Substitutions in a minibinder against Biomphalaria glabrata pamn-1

The target is the probable peptidyl-glycine alpha-amidating monooxygenase pamn-1 isoform X1 from Biomphalaria glabrata, possibly a single domain of it.

Target sequence: MCKNSHPVILFAQAKNAPPTILPKDAEDEDHSGLKIYVTHKKQPYVAGVFFLASASFTIPQGHSSFPVDVGCRFSKEKSIFPFAYKPHAHGLGRDITGYQYNGSYHEIDKGHPQWPQTFYPVTNKIEVKNGDYLLGRCTYDSTSMDCPVNVGSTGNDEMCNFYIVFYTDSSVQEPYGECLGTARAEF

Starting binder sequence: MTLEEQIREFFKELGLSEEDFEQYMEELEEEKKKFHWPGMDERAKVLMTILTLAQYLRRKGIYILFKI

Folding the sequences together gives this model.
């Protein structure tokens, strides 16, 4: 009987933060690259990622708590089971929360985008089924700004990203997804 | 050493050819087109690179293990 039936991910834990999942070692004093463990034994699940983001938003200046919502309908045949997440925004970001909506809201997890930029474990047990919505809300404090802030990749721009790392049935060939829409259920 | 160079060396350790590595790189570039890649931060890009590698390798009977 194989005791190491669990997937292996390079795994590091920052003090006072949730445990992290790769690629923390790329920024450490650690002197090695990635450690990747493999087997020839077929696995029942595969890992994937679902990228929640908005490519189109503007944050007005002078707001202490400005929301940006993202989301889309999950339309894959097989359910996914989140186990890690990453909140990402730039300096104005204060909170990013991800939800599964199936007639009621179920929090996947939430994070402070000023935390170290890495992946954190999901503690809530959630199954996302075909027809559910994946939703996210980013909250910003723009009181330090005297002009609007647009989405973009520079430090003068903002982002609203919520990555959901999941496992799913191994029959799924491309376990990836992306929500770039502004669709949302009523909050 | 770049992540790409590390993966190339990893292919050699697995007994895979340079042609296999180039095929993986083509698949990675195709996956980049499916996502809003410029909007991803660097840690997310690394994860996506590894997940694409996992899909490529499982077609070769090699399964990357992820700890949950």
């Amino acid at each position: 009987m194989c005791k190491n039936s669990h997937p292996v991910i390079l795994f590091a834990q920052a003090k006072n933060a949730p445990p992290t999942i790769l690629p923390k070692d790329a920024e450490d004093e650690d002197h090695s690259g990635l450690k990747i463990y493999v087997t020839h034994k077929k696995q029942p699940y595969v890992a994937g990622v679902f990228f929640l983001a908005s490519a189109s938003f503007t944050i007005p200046q002078g707001h202490s708590s400005f929301p940006v919502d993202v989301g889309c309908r999950f339309s894959k045949e097989k359910s996914i089971f989140p186990f890690a997440y990453k909140p990402h925004a730039h300096g104005l970001g204060r909170d990013i929360t991800g939800y599964q909506y199936n007639g009621s809201y179920h929090e996947i997890d939430k994070g402070h985008p000023q935390w170290p930029q890495t992946f954190y474990p999901v503690t809530n047990k959630i199954e996302v089924k075909n027809g559910d919505y994946l939703l996210g809300r980013c909250t910003y404090d723009s009181t330090s700004m005297d002009c609007p802030v647009n989405v973009g990749s520079t430090g003068n721009d903002e982002m609203c990203n919520f990555y959901i790392v999941f496992y799913t049935d191994s029959s799924v060939q491309e376990p990836y997804g992306e929500c770039l829409g502004t669709a949302r259920a009523e909050f | 050493m770049t992540l790409e160079e590390q993966i190339r060396e990893f292919f050699k350790e697995l007994g895979l050819s340079e042609e296999d590595f180039e095929q993986y790189m083509e698949e990675l570039e195709e996956e980049k087109k499916k996502f809003h890649w410029p909007g991803m931060d660097e840690r997310a890009k690394v994860l996506m690179t590894i997940l694409t590698l996992a899909q490529y390798l499982r077609r070769k009977g090699i399964y990357i293990l992820f700890k949950i």

Every structure here is a computed model, and every binding outcome is a prediction drawn from those models rather than a measurement.

The first variant makes L53→M in helix 3 of the binder, where leucine only grazes target I36. The substitution is computed to be neutral, and the starting design remains the template. Methionine makes the same marginal contact, which suggests that this position contributes little.

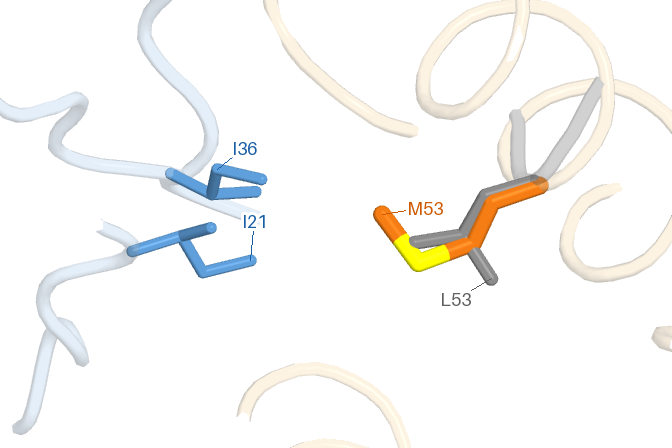
L53→M near target I21 and I36, with the old side chain gray, the new one orange and target residues blue. These views use one predicted model apiece and draw its polar contacts as dashes; some don't hold up in repeat predictions, and the text doesn't count them.

L65→F falls in the binder's C-terminal tail, where leucine pairs its backbone with target Y37 and rests against Y37 and T39. The computed result is essentially unchanged. Phenylalanine keeps the backbone hydrogen bond but packs against target F11, A12, A14 and Q43, apparently trading one surface for another.

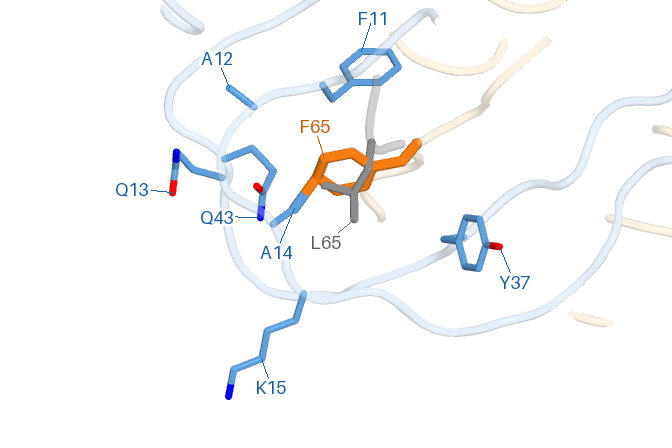
L65→F with target F11 through K15, Y37 and Q43.

The next variant combines L51→D, I64→S and L65→A. In helix 3, L51 covers target A47, G48 and V49 and makes a backbone hydrogen bond to Y176. In the tail, I64 touches target I36, and L65 lies along Y37 and T39. The set is computed to be strongly unfavorable and is dropped. D51 and S64 hardly reach the target, while A65 keeps its backbone pairing and touches target F11. Lost hydrophobic packing and a charge beside a nonpolar patch are likely causes, though no single substitution can be blamed.

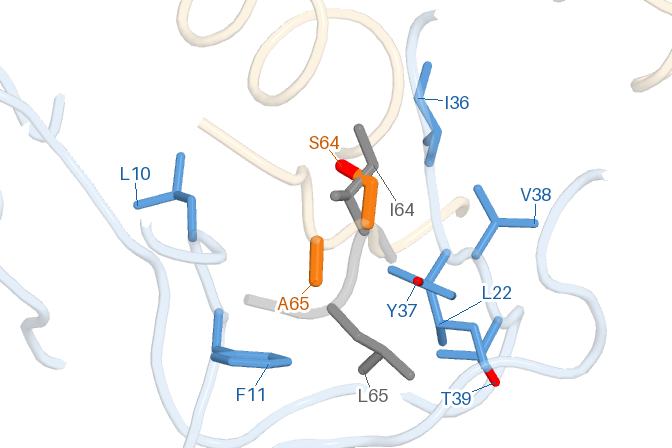
L65→A and I64→S with target L10, F11, L22 and I36 through T39.

R43→V, Y63→M and L65→F come together. R43, early in helix 3, forms a salt bridge with target E27, hydrogen-bonds to T118 and the backbones of P23 and K24, and touches K86. Y63 lies along target T39 through Q43, and L65 against Y37 and T39. This combination is computed to be unfavorable, so the template stands. The binder shifts on the target, V43 touches target K86 and F119, M63 retains only T39 and Q43, and F65 meets T20 and T39. Since L65→F alone is neutral, the cost probably involves position 43 or 63.

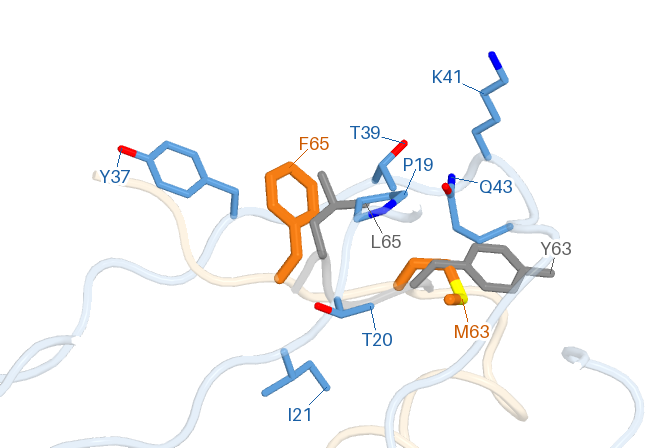
L65→F and Y63→M with target P19 through I21, Y37, T39, K41 and Q43.

In helix 1, L14→I replaces a leucine that just brushes target V38. Predicted binding stays about level. Isoleucine has no persistent target contact, and there was probably little to lose.

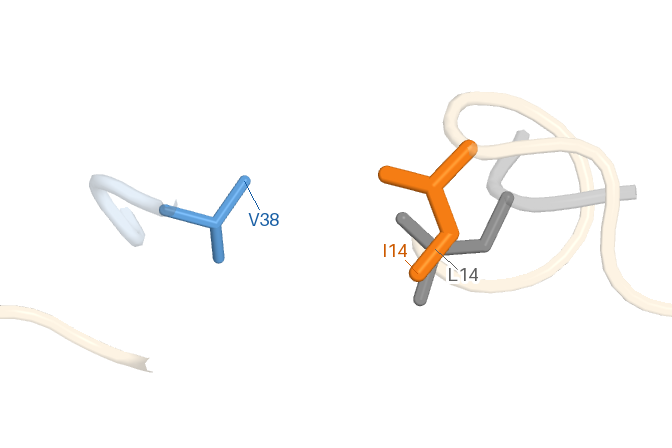
L14→I beside target V38.

M40→L sits in the loop between helices 2 and 3, where methionine packs against target F51. This is computed to make no real difference, and M40 stays. Leucine touches target F51 and Y163, so either nonpolar side chain seems to suit these aromatic rings.

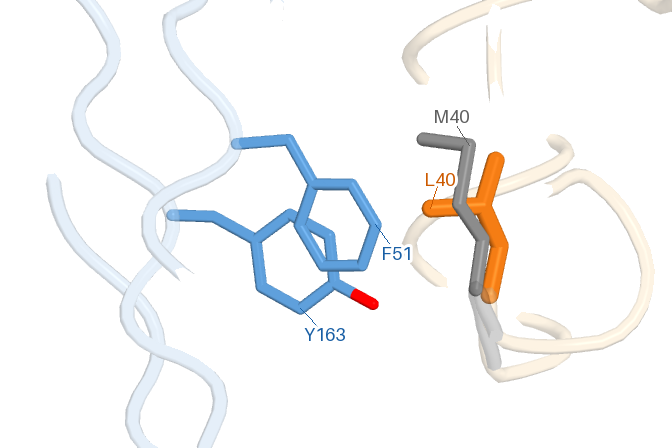
M40→L with target F51 and Y163.

L65→M returns to the tail leucine that lies on target Y37 and T39. The computed effect is negligible. Methionine reaches target A14, V38, T39 and Q43 while preserving the backbone bond to Y37. That pairing may matter more than the exact shape of the hydrophobic side chain.

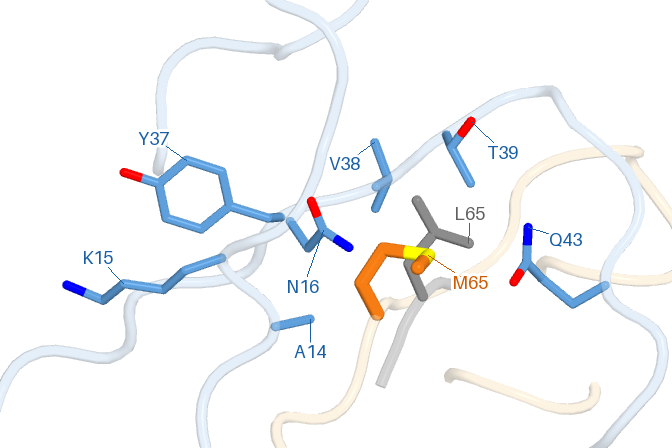
L65→M with target A14 through N16, Y37 through T39 and Q43.

R43→P removes the arginine that bridges to target E27 and contacts P23, K24, K86 and T118. The substitution is computed to be favorable, and this variant becomes the template. Proline packs against target K86 and Q117. The arginine's polar bonds disappear, as does a hydrogen bond from binder D41 to target Y163, so the contacts alone do not explain the gain. Proline often suits the first turn of a helix and may steady the start of helix 3. The lost salt bridge was perhaps worth little, since it also vanishes in several neutral variants.

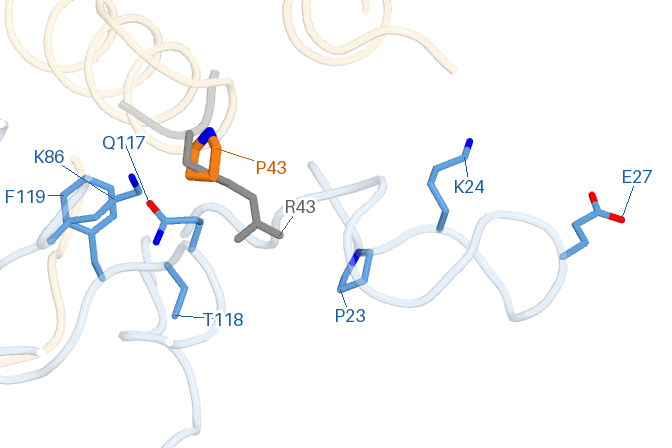
R43→P with target P23, K24, E27, K86 and Q117 through F119.

Q6→L, E31→D and G39→Q are then made together. In this template, Q6 of helix 1 skims target S32 through L34, and E31 of helix 2 touches target Y176 near the like-charged E174. G39, in the central loop, lies loosely by target M159, N161 and Y163. The trio is computed to be favorable, and all of it enters the template. L6 remains peripheral, while D31 adds a hydrogen bond to target Y176 despite staying near E174. Q39 packs on target M159, hydrogen-bonds to the backbone of S54, and bonds through its own backbone to N161. Nearby, binder F35 gains contact with target F51. A better anchored loop is a plausible reason, but the credit cannot be divided.

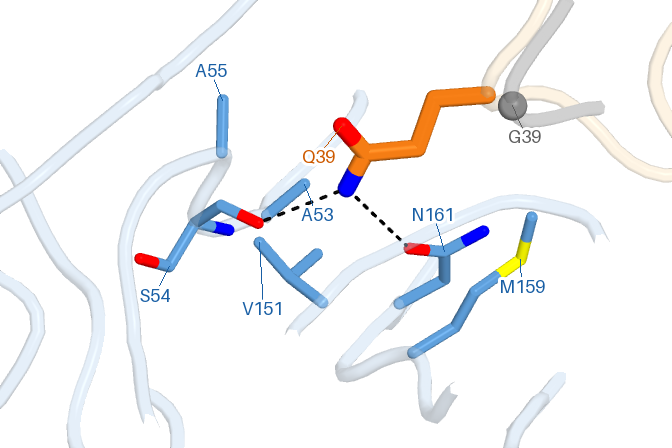
G39→Q with target A53 through A55, V151, M159 and N161.

The following variant carries F10→I, M40→H and I68→V. F10 of helix 1 touches target I36, M40 now touches F51 and Y163, and the terminal I68 rests on F83 and Y167. The net effect is computed to be neutral, and none is kept. The binder settles into a shifted position, with I10 on target L34 and I36, V68 keeping the partners of I68, and H40 making no lasting contact. Binder H36 picks up target F51, which may compensate.

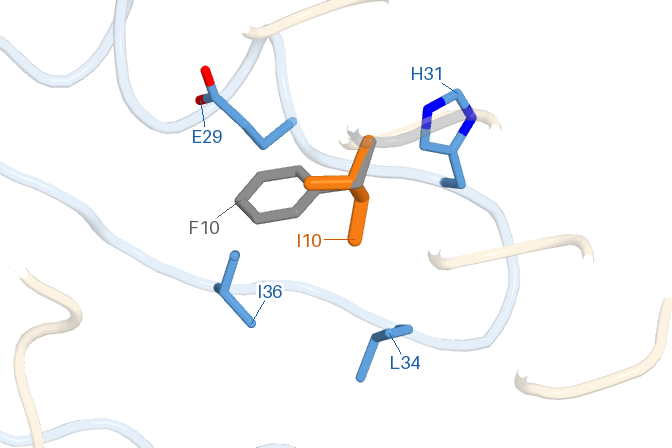
F10→I with target E29, H31, L34 and I36, the old binder overlaid on the new pose.

D41→P, Q55→E and Y63→T span the loop, helix 3 and the tail. D41 forms a salt bridge with target K86, touches H88 and hydrogen-bonds to Y163. Q55 lies on target P175 and Y176, and Y63 along T39 through Q43. The computed outcome is strongly unfavorable, leaving the template as it is. P41 still touches target H88 and Y163, but has neither a charge nor a backbone NH, and the polar bonds are gone. E55 moves to target Q173 and E174, bonding to the latter's backbone but bringing two acids together. T63 keeps its backbone pairing yet loses target H40 through K42. Any of these could contribute.

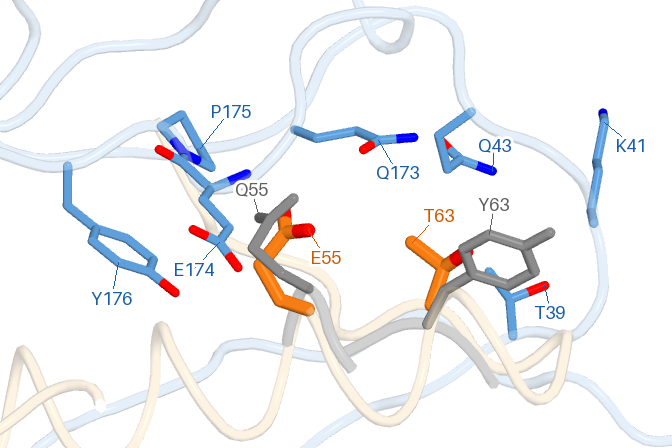
Y63→T and Q55→E with target T39, K41, Q43 and Q173 through Y176.

On its own, I68→V shortens the terminal residue resting on target F83 and Y167. It is computed to be neutral. Valine reaches both rings, so the extra carbon appears dispensable.

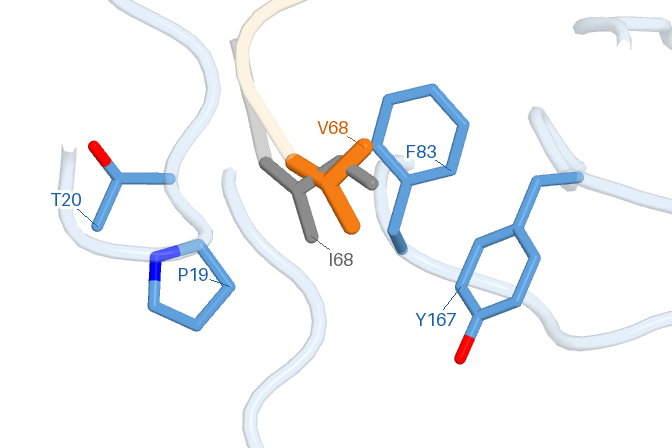
I68→V with target P19, T20, F83 and Y167.

I64→V trims the tail residue that packs against target I36. The prediction scarcely moves, and I64 is retained. Valine holds the same contact, presumably because it is also branched and nonpolar.

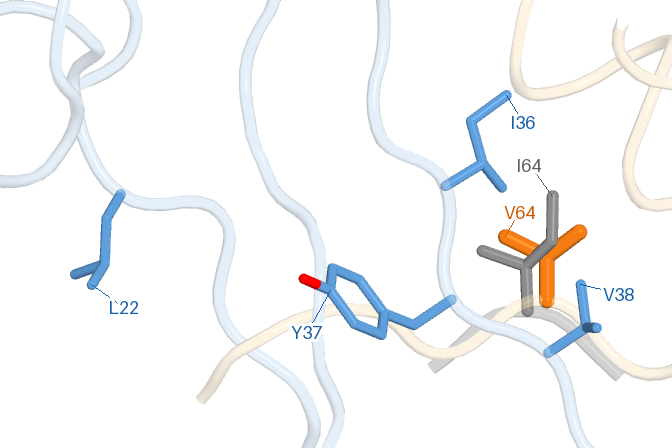
I64→V with target L22 and I36 through V38.

P43→H, L47→F and Q55→F all lie in helix 3. P43 touches target K86 and Q117, L47 sits on V49 and F119, and Q55 on P175 and Y176. Together they are computed to be strongly unfavorable and are discarded. H43 contacts target K86, T118 and F119, F47 adds V165, and F55 keeps the glutamine's partners. Lost contacts do not account for so large a drop. Bulky rings may crowd the helix against the target, or the proline's rigidity may be missed.

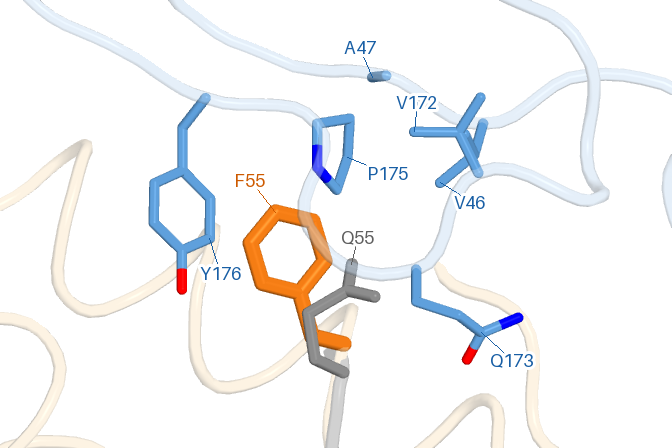
Q55→F with target V46, A47, V172, Q173, P175 and Y176.

F35→Y adds a hydroxyl to the loop phenylalanine that packs against target F51, Y176, G177 and E178. This substitution is computed to be unfavorable, so F35 stays. Tyrosine keeps target Y176 and E178 but loses F51 and G177, and binder D41 loses its hydrogen bonds to target Y163. The site probably has no good place for the hydroxyl, and the disturbance seems to spread along the loop.

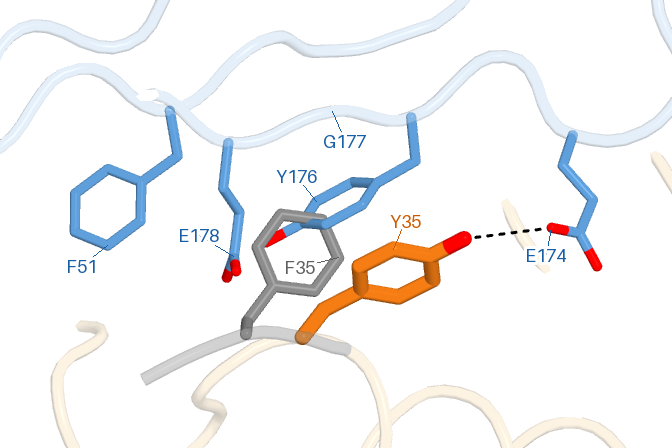
F35→Y with target F51, E174 and Y176 through E178.

L6→Q restores the original residue where leucine lightly touches target G33 and L34. The reversal is computed to be neutral, and the template keeps L6. Glutamine hydrogen-bonds to the backbone of target L34 without evident benefit. The earlier gain therefore more likely comes from D31, Q39 or both.

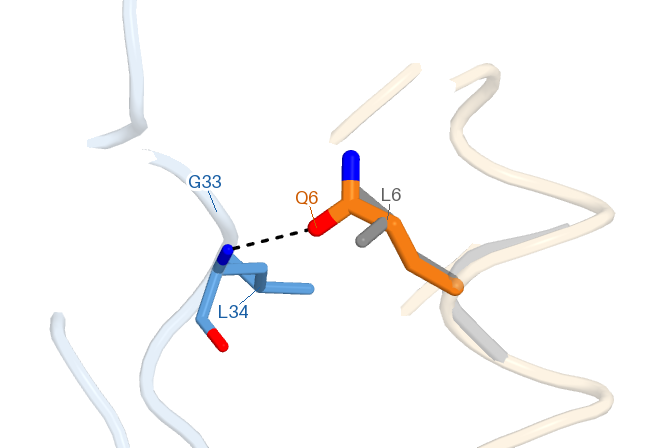
L6→Q with target G33 and L34.

Another variant joins A44→D, L47→R and K67→S. In helix 3, A44 packs on target Y163 and L47 on V49 and F119, while K67 in the tail only skirts F83. The combination is computed to be strongly unfavorable and is not adopted. The binder moves, D44 leaves target Y163 for a salt bridge with K86, R47 loses V49, and S67 grazes F11. Binder H36 also loses its hydrogen bonds to target E178. Placing charges on the nonpolar face of the helix probably costs more than the salt bridge returns, though these substitutions are not tested separately.

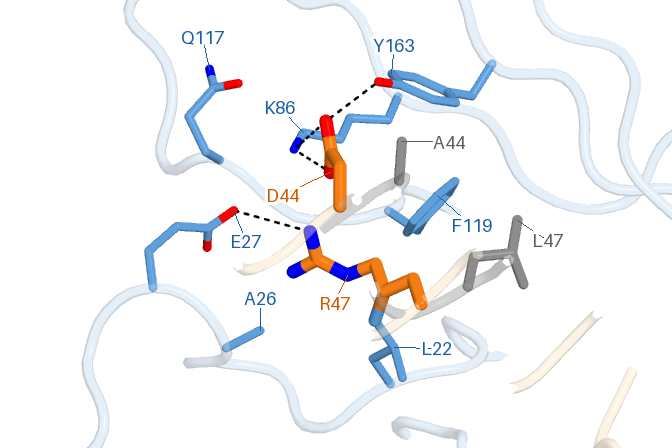
L47→R and A44→D with target L22, A26, E27, K86, Q117, F119 and Y163.

Made alone, F10→I replaces the ring that rests on target I36. The computed outcome is about the same as the template's, so F10 remains. Isoleucine touches target L34 and I36, suggesting that this patch does not require an aromatic partner.

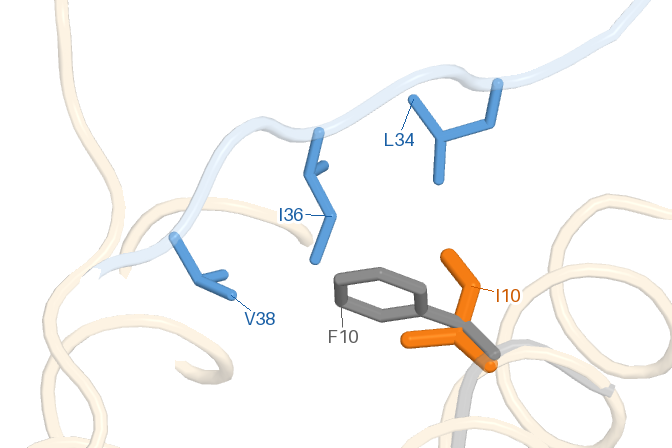
F10→I with target L34, I36 and V38.

The best design overall carries Q6→L, E31→D, G39→Q and R43→P. It is computed to be far more favorable than the starting design, and its interface is predicted with confidence.

Final binder sequence: MTLEELIREFFKELGLSEEDFEQYMEELEEDKKKFHWPQMDEPAKVLMTILTLAQYLRRKGIYILFKI

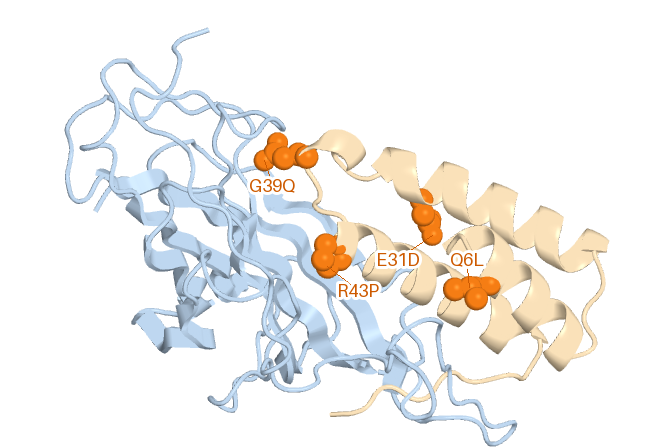
The whole final complex, with the target pale blue, the binder pale orange and side chains that differ from the start as orange spheres.

The predictions favor a binder that grips this target with its central loop, helix 3 and tail. In the loop, they prefer phenylalanine to tyrosine at 35, against target F51 and Y176 through E178, and accept methionine or leucine at 40. The best model also has D41 paired with target K86 and Y163, and Q39 reaching S54, M159 and N161. Q39 arrives together with D31, which bonds to target Y176, so their separate worth is unknown. Proline at 43 is the only substitution computed to be favorable by itself.

Along helix 3, the models favor small or aliphatic side chains at A44, L47 and L51, facing target Y163, F119 and A47 through V49, with an uncharged Q55 over P175 and Y176. In the tail, they retain backbone pairing with target Y37 and T39, the broad ring of Y63, and nonpolar residues at 64, 65 and 68, where some variation in size is tolerated. Binder positions 6, 10, 14 and 53 are indifferent to the swaps tried. The predictions argue against new charges or bulky rings on the contact face of helix 3, stripping the tail of its larger side chains, and removing D41, although each of these warnings rests on substitutions made in combination.